Client: The target is single-stranded DNA-binding protein from Cellulomonas: MAPKDVNVTVIGWVGTNPRFYPAEGRSVAYTQFRMGHTQRELDRNTGELSDGPTSWFTVKSFRDMAVNVSECIRQGDPVVVHGRLQIEEWLGAEEQLQRTPVVMAEAIGPDLRWGTTRFRRTVRPAGADPDAPDGQPVARIAPAEDGDAGQEDELPHAMGG

The starting minibinder is: MKKFRVLAVHPFKEDGKDYVAVILEDDDGDLYSAKAYIRDEDYVIARFIDSDGKLRKISVPLN

Co-folded model of the target and the binder:
Amino acid sequence: MAPKDVNVTVIGWVGTNPRFYPAEGRSVAYTQFRMGHTQRELDRNTGELSDGPTSWFTVKSFRDMAVNVSECIRQGDPVVVHGRLQIEEWLGAEEQLQRTPVVMAEAIGPDLRWGTTRFRRTVRPAGADPDAPDGQPVARIAPAEDGDAGQEDELPHAMGG
Amino acid sequence: MKKFRVLAVHPFKEDGKDYVAVILEDDDGDLYSAKAYIRDEDYVIARFIDSDGKLRKISVPLN
């Protein structure tokens, strides 16, 4: 386990509709939204559970995930977010140090304790960009039916020259 | 010195003040987020803690 990363899983609800920035110029596609995690507290006088304080996180996603988030995540959605926690330190206009918890999302999904969803796989061109974090190509390309035996000469066909 | 690539630069306004969100990537592919108040129209200083726990300050052009 590397000590330099803190990974978190935050379960809660989406507080704001995602703000989406499409890929443009030098900027990659980017989406952010705020999510709240509200603790449940037992009221000792009534024995009832009620909402306690809410911790707020900014959730950021990039590239293909950013597009998917912008298309499916809405304010009020119950979600599970997993990713790397980063405390974003910044100086405001008055030079006061501010800290914001940010989850650099690696995975986002619906919290099915509260409802159902229907997943639809997206297929986007991944490209063969060696600088991209994941330039995933199409899975293996097989002939229509690769049931024939032995040395299929697929490579020799490509190497015919 | 560790190198960082700027992946996104997005100006935005909050409470009547101008800020920029900057996303950076290091050589290992790890991402970092910085928010900066815009004091100079040409660039901002992105502040963030890298994977080694070191505070980085990187000049990022705004145009």
């Amino acid at each position: 386990m590397a000590p330099k990363d803190v990974n978190v899983t935050v379960i809660g609800w989406v507080g704001t509709n995602p703000r989406f920035y499409p890929a443009e110029g030098r900027s990659v596609a980017y989406t952010q939204f705020r999510m709240g995690h509200t603790q449940r507290e037992l009221d000792r006088n009534t024995g009832e559970l009620s909402d306690g304080p809410t911790s707020w996180f900014t959730v950021k996603s990039f590239r293909d995930m950013a597009v998917n988030v912008s298309e499916c995540i809405r304010q009020g959605d119950p979600v599970v977010v997993h990713g790397r926690l980063q405390i974003e330190e910044w100086l405001g206009a008055e030079e006061q140090l501010q800290r914001t918890p940010v989850v650099m999302a690696e995975a986002i999904g619906p919290d099915l304790r509260w409802g159902t969803t229907r997943f639809r796989r997206t297929v986007r061109p991944a490209g063969a960009d060696p600088d991209a974090p994941d330039g995933q190509p199409v899975a293996r390309i097989a002939p229509a039916e690769d049931g024939d035996a032995g040395q299929e000469d697929e490579l020799p066909h490509a190497m015919g020259g | 010195m560790k190198k960082f690539r700027v992946l996104a630069v997005h100006p935005f306004k909050e409470d009547g003040k101008d800020y920029v969100a900057v996303i950076l990537e290091d050589d290992d592919g790890d991402l970092y987020s910085a928010k900066a108040y815009i004091r100079d129209e040409d660039y901002v200083i992105a502040r963030f803690i890298d994977s080694d726990g070191k505070l980085r300050k990187i000049s990022v052009p705004l145009n």

Consultant: Every structure and every effect on binding discussed here comes from computation, not from an experiment.

Client: Explain what Ala8→Gly and His10→Tyr in the binder do to binding.

Consultant: They greatly enhance predicted binding. Both sit in the binder's first strand. His10 already rests against the target's Tyr21 and Tyr30; tyrosine keeps those partners, reaches target Ser27 and hydrogen-bonds to the backbone of target Val28. The backbones of binder Pro11 and Lys13 also gain hydrogen bonds to target Tyr21 and Arg19. Position 8 only grazes target Ser27 either way, so the larger ring is the more visible explanation, but the changes aren't separated. This mutant becomes the template, the design that further changes build on.

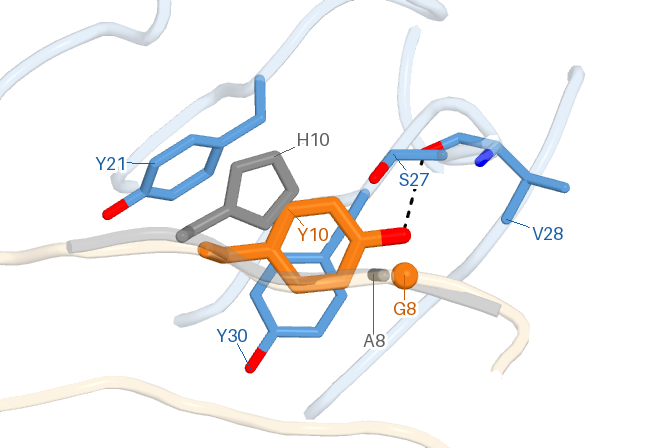
His10→Tyr and Ala8→Gly near target Tyr21, Ser27, Val28 and Tyr30, with old side chains gray, new ones orange and target residues blue. Only one of the repeated predictions is pictured each time, with dashes for its possible hydrogen bonds; some don't hold up in repeat predictions, and the text doesn't count them.

Client: Would you keep a mutant with Leu31→His and Lys35→Ile, or drop it?

Consultant: Drop it; predicted binding suffers. In the binder's third strand, His31 retains leucine's contact with target Phe62, and Ile35 retains lysine's with target Trp90. The binder shifts and gains backbone hydrogen bonds, but its Lys13, Lys17 and Ala21 lose their contacts. A polar histidine may also suit the target's phenyl ring less well than leucine does.

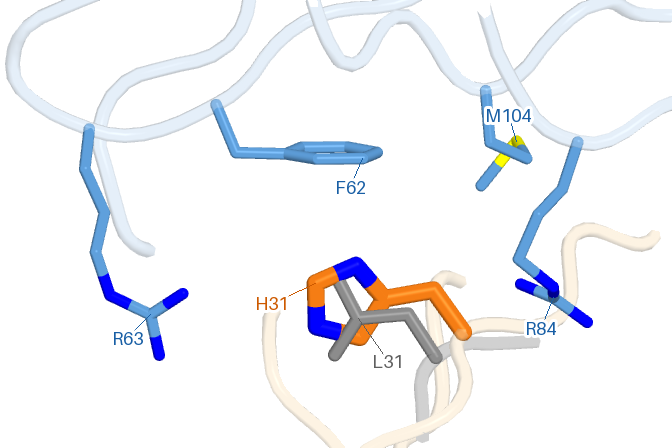
Leu31→His beside target Phe62, Arg63, Arg84 and Met104.

Client: How would Tyr32→Leu and Lys57→Ile change the interaction?

Consultant: They would be expected to weaken it. Binder position 32, in the third strand, only brushes target Gln86 and Met104 with either side chain, and position 57, in the fifth, has no lasting contact. Binder Asp30 even gains a salt bridge to target Arg84, so the contacts don't explain the decline.

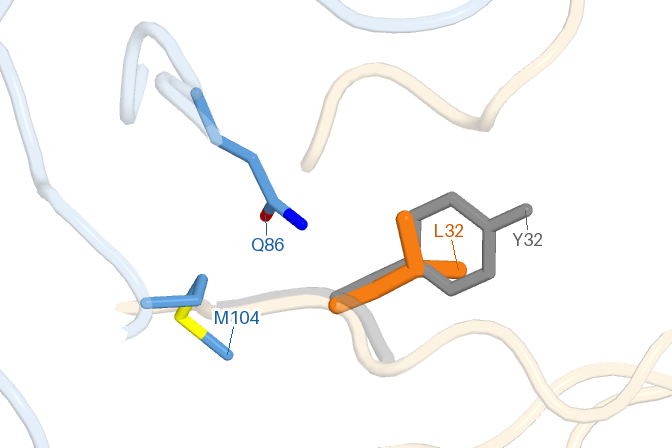
Tyr32→Leu near target Gln86 and Met104.

Client: Does a mutant with Asp15→Tyr, Leu31→Ile, Tyr32→Lys and Arg47→Asn bind less or more avidly than the template?

Consultant: Far less avidly, by prediction. Binder Leu31 lies against target Phe62, whereas isoleucine, branching closer to the backbone, meets target Met104 instead. Binder Arg39 also loses its hydrogen bond to the backbone of target Ala93. The other changed positions have little or no contact before or after. Leaving the aromatic ring may matter, though any of the four changes could contribute.

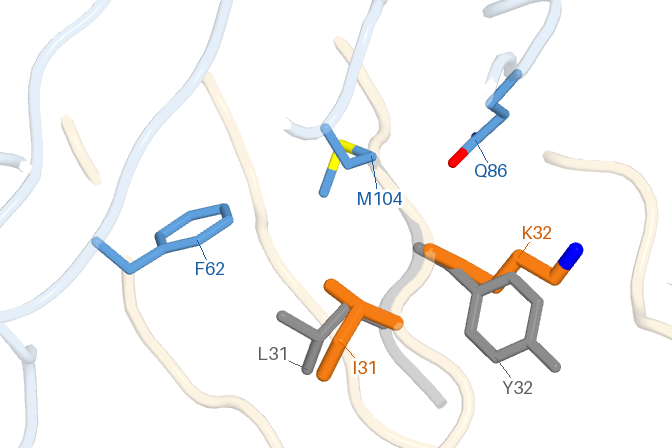
Leu31→Ile and Tyr32→Lys with target Phe62, Gln86 and Met104.

Client: Will the target be bound less tightly after Phe12→Trp and Asp50→Glu?

Consultant: Yes, less tightly in the model. Either ring at position 12 of the binder's first strand leans on target Arg19, but the backbone hydrogen bond from binder Lys13 to that arginine disappears. Perhaps the bulkier indole disturbs its neighbour. Binder position 50, in the fourth strand, makes no stable contact with either acid.

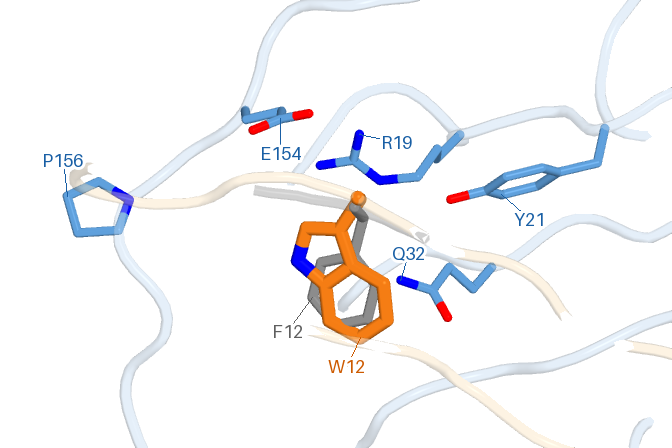
Phe12→Trp near target Arg19, Tyr21 and Gln32.

Client: Explain what Leu31→Ile and Arg39→Gln do to binding.

Consultant: They impair predicted binding. Isoleucine again trades target Phe62 for Met104. Arg39, in a binder loop, forms a salt bridge with target Glu95 and a hydrogen bond to the backbone of target Ala93; the shorter, neutral glutamine makes neither. Either change could account for the decline.

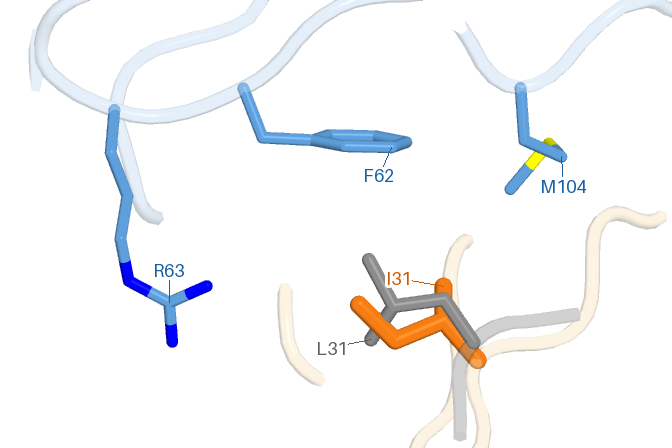
Leu31→Ile beside target Phe62, Arg63 and Met104.

Client: Would you keep or drop Tyr10→Met with Lys35→Phe?

Consultant: Drop it; computed binding suffers badly. In the template, Tyr10 nestles against target Tyr21 and Tyr30, and Lys35 lies along target Trp90. The mutant can't be placed reliably on the target, so its contacts are unknown. Methionine lacks tyrosine's ring and hydroxyl, a plausible cost, but the phenylalanine could also be responsible.

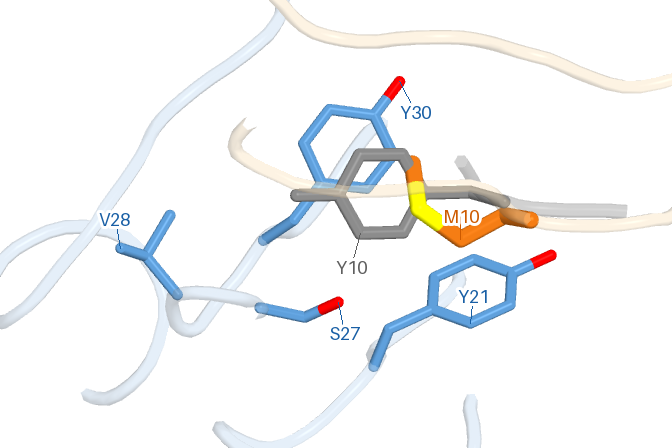
Tyr10→Met with target Tyr21, Ser27, Val28 and Tyr30.

Client: How would Ile23→Tyr and Ser33→Glu change the interaction?

Consultant: They would weaken it greatly, according to the prediction, which gives no trustworthy arrangement of the complex. In the template, second-strand Ile23 contacts target Tyr30 and Phe62, while third-strand Ser33 hydrogen-bonds to target Lys60 and Glu88. Both replacements are larger, and glutamate would bring negative charge near that target glutamate, so I suspect crowding or repulsion.

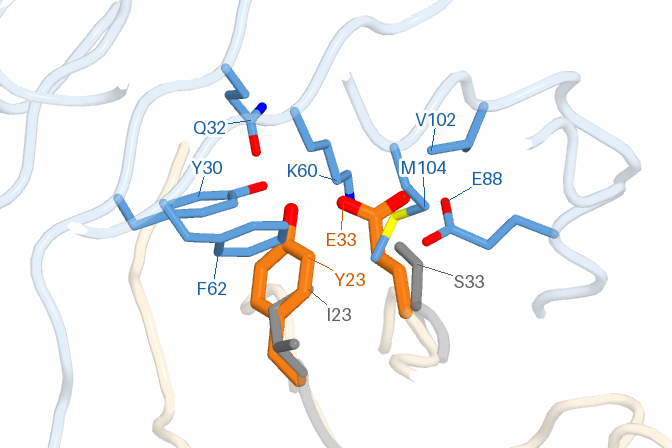
Ser33→Glu and Ile23→Tyr laid onto the template's pose, near target Tyr30, Lys60, Phe62, Glu88 and Met104.

Client: With Asp30→Lys and Ala34→Arg, is the target bound less or more avidly?

Consultant: Much less avidly, as modelled. Both are in the binder's third strand. Asp30 has no regular partner; lysine forms a salt bridge with target Asp5 but also presses against the like-charged target Arg84. Position 34 keeps its backbone hydrogen bond to target Glu88. The binder shifts, separating its Ile23 from target Tyr30 and breaking its Arg39 bond to target Ala93. Repulsion or added bulk may drive that movement.

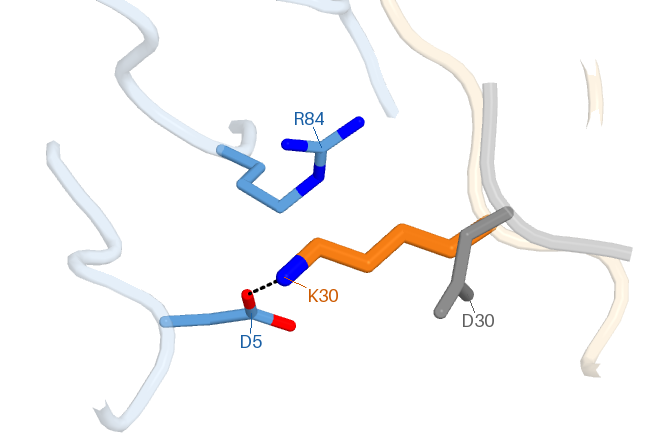
Asp30→Lys near target Asp5 and Arg84, with the old binder laid onto the new pose.

Client: Will the target be held less tightly after Phe12→Tyr and Ala34→Lys?

Consultant: Yes, far less tightly, the prediction says. Binder position 12 still meets target Arg19, and position 34 keeps its backbone bond. Yet the binder moves again: its Lys17 and Tyr37 leave target Ala93, and its Ile23 leaves target Tyr30. Both mutants with a long, positive residue at 34 shift and fare poorly, which suggests alanine fits better, though neither isolates that change.

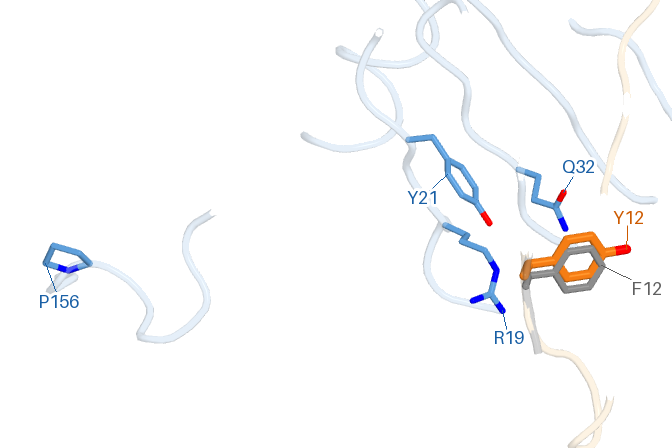
Phe12→Tyr near target Arg19, Tyr21 and Gln32.

Client: Explain what Tyr10→His, Lys13→Glu, Ala21→Thr and Arg39→Lys do to binding.

Consultant: They severely impair predicted binding. Histidine keeps tyrosine's contacts here, and second-strand Thr21 touches target Tyr30 as alanine does. However, binder positions 11 to 13 lose their hold on target Tyr21 and Arg19. Lys39 preserves the salt bridge to target Glu95 but not the bond to target Ala93. The loosened first strand may be the main cost, but I can't assign it to one change.

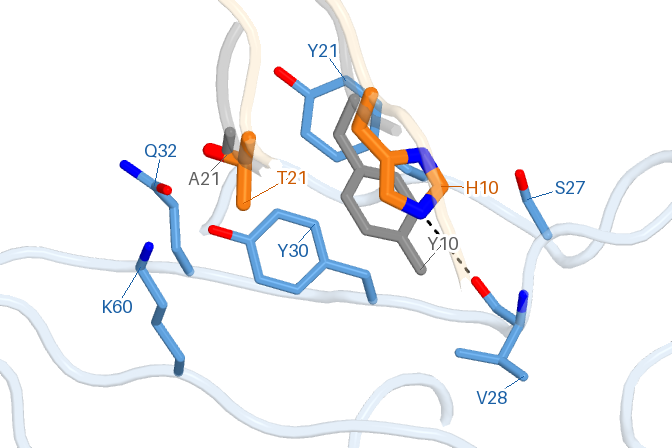
Tyr10→His and Ala21→Thr with target Tyr21, Ser27, Val28, Tyr30 and Lys60.

Client: Would you keep or drop a mutant with Lys17→Tyr, Ala21→Ser, Tyr32→Phe and Arg39→Lys?

Consultant: Either way; predicted binding hardly shifts, so the template stays. In the binder's second strand, Tyr17 takes over lysine's contact with target Ala93, while Ser21 only skims target Tyr30, Gln32 and Lys60. Binder position 32 remains peripheral. The pose moves, binder Lys39 scarcely reaches target Glu95, and binder Lys13 loses its backbone bond. The contacts don't show what offsets these losses.

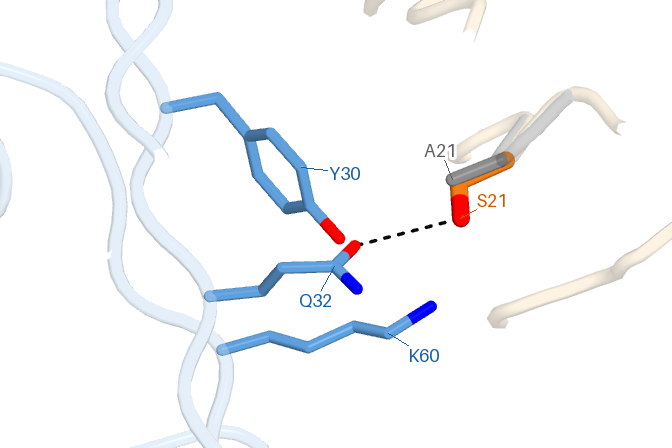
Ala21→Ser near target Tyr30, Gln32 and Lys60.

Client: How would Asp15→Asn, Leu31→Phe, Arg39→Tyr and Arg47→Gln change the interaction?

Consultant: They would be expected to weaken it sharply. Binder Phe31 still meets target Phe62, and loop position 15 stays out of contact. But Tyr39 loses arginine's links to target Ala93 and Glu95, and fourth-strand Gln47 gives up a light touch on target Glu89, Leu91 and Leu97. Removing two positive charges beside this acidic stretch plausibly hurts.

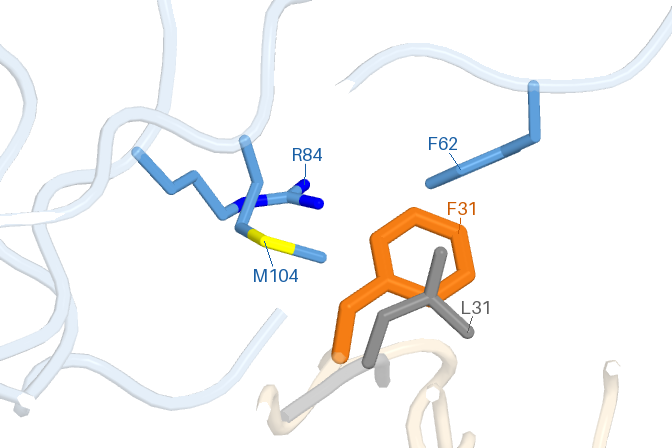
Leu31→Phe beside target Phe62, Arg84 and Met104.

Client: Does a mutant with Tyr10→His, Lys17→Val, Ala21→Asp and Ser59→Glu bind less or more avidly than the template?

Consultant: Less avidly, by prediction. Binder Asp21 gains salt bridges to target Arg19 and Lys60 and a hydrogen bond to target Tyr30. However, the binder shifts, His10 lacks tyrosine's contacts with target Ser27 and Val28, and binder Val9, Pro11 and Lys13 lose their backbone hydrogen bonds. Val17 hardly reaches target Ala93, and binder position 59 stays uninvolved. The first-strand losses may outweigh the new charge pairs.

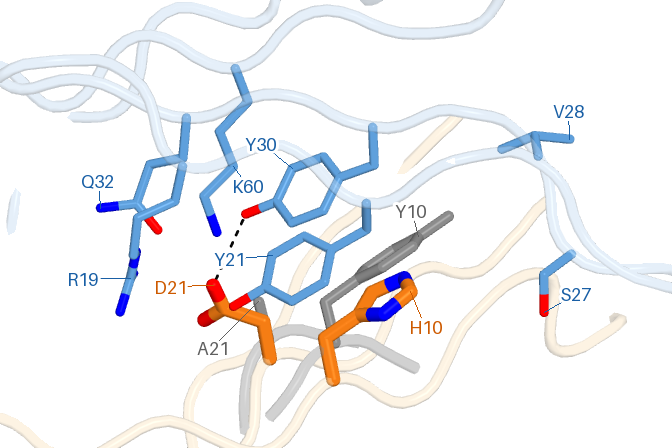
Tyr10→His and Ala21→Asp with target Arg19, Tyr21, Ser27, Val28, Tyr30 and Lys60.

Client: Will the target be bound less tightly after Gly8→Ser and Tyr37→Phe?

Consultant: Yes, much less tightly in the prediction, with no dependable placement of the binder. In the template, Gly8 grazes target Ser27, and third-strand Tyr37 rests on target Ala93. A side chain at 8 might crowd the first strand, or the hydroxyl at 37 might matter; the contacts can't settle it.

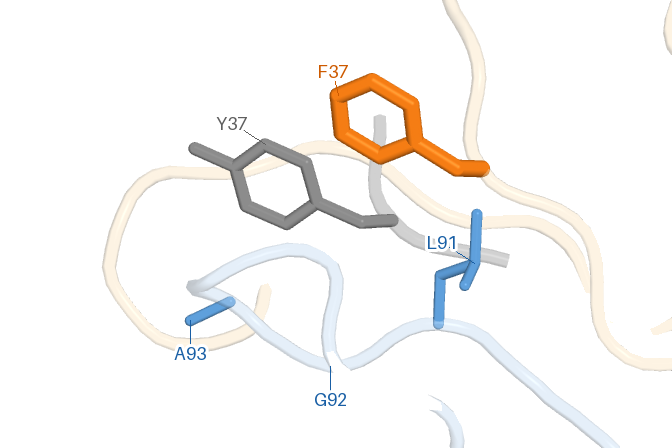
Tyr37→Phe near target Leu91, Gly92 and Ala93.

Client: Explain what Lys17→Tyr, Ala21→Asp, Tyr32→Leu and Ser51→Leu do to binding.

Consultant: They enhance predicted binding, and this mutant becomes the template. Where binder Ala21 simply touches target Tyr30, aspartate adds a hydrogen bond to it and salt bridges to target Arg19 and Lys60, which probably outweigh the nearby negative charge of target Glu88. Leu51, in a binder loop, settles against target Lys4, which serine only brushes. Tyr17 keeps the contact with target Ala93, and Leu32 stays marginal. Binder Lys13 loses its backbone bond, and binder Ile23 leaves target Tyr30. Aspartate, now accompanied by binder Tyr10, is an appealing explanation, but the gain belongs to all four changes together.

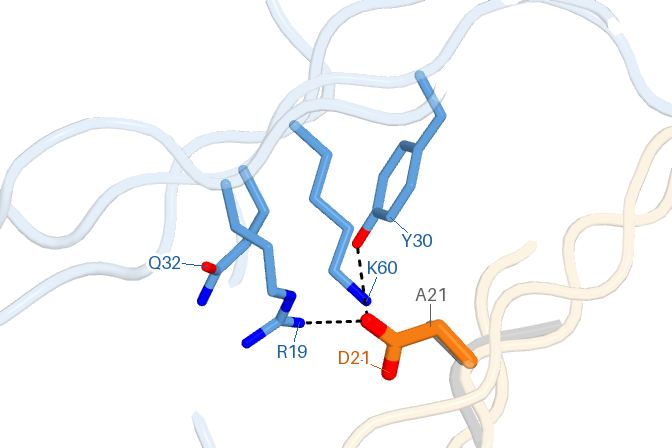
Ala21→Asp among target Arg19, Tyr30, Gln32 and Lys60.

Client: Which design is best overall?

Consultant: That last mutant, which carries Ala8→Gly, His10→Tyr, Lys17→Tyr, Ala21→Asp, Tyr32→Leu and Ser51→Leu. It is predicted to bind far better than the starting design, with a confidently modelled interface. Its sequence is: MKKFRVLGVYPFKEDGYDYVDVILEDDDGDLLSAKAYIRDEDYVIARFIDLDGKLRKISVPLN

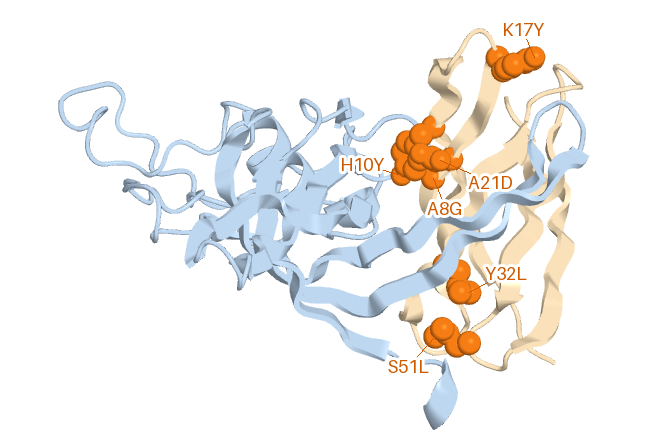
The final complex, with the target pale blue, the binder pale orange and side chains that differ from the start as orange spheres.

Client: What does this target want from a binder?

Consultant: The predictions favor backbone hydrogen bonds along the binder's first and third strands, supported by side chains that cover the target's exposed aromatic rings. In the first strand, that means tyrosine at 10 against target Tyr21 and Tyr30, together with glycine at 8 and phenylalanine at 12. Hydrophobic Ile23 and Leu31 on the binder cover target Phe62, while its Tyr19 and Lys35 cover target Trp90.

The favored polar residues are aspartate at binder position 21 for target Arg19 and Lys60, a small hydrogen-bonding serine at 33 for target Lys60 and Glu88, and arginine at 39 for target Ala93 and Glu95. In the best design, binder Tyr17 and Tyr37 also meet target Ala93, binder Arg47 pairs with target Glu89, and binder Leu51 lies against target Lys4.

Because every mutant combines changes, the cautions are inferences too. The predictions argue against replacing the binder's Tyr10 or Leu31, enlarging its positions 23 and 33 together, putting long positive side chains at 30 or 34, and removing the charge at 39. They also suggest that a new salt bridge is a poor bargain if the binder shifts and gives up its existing hydrogen bonds.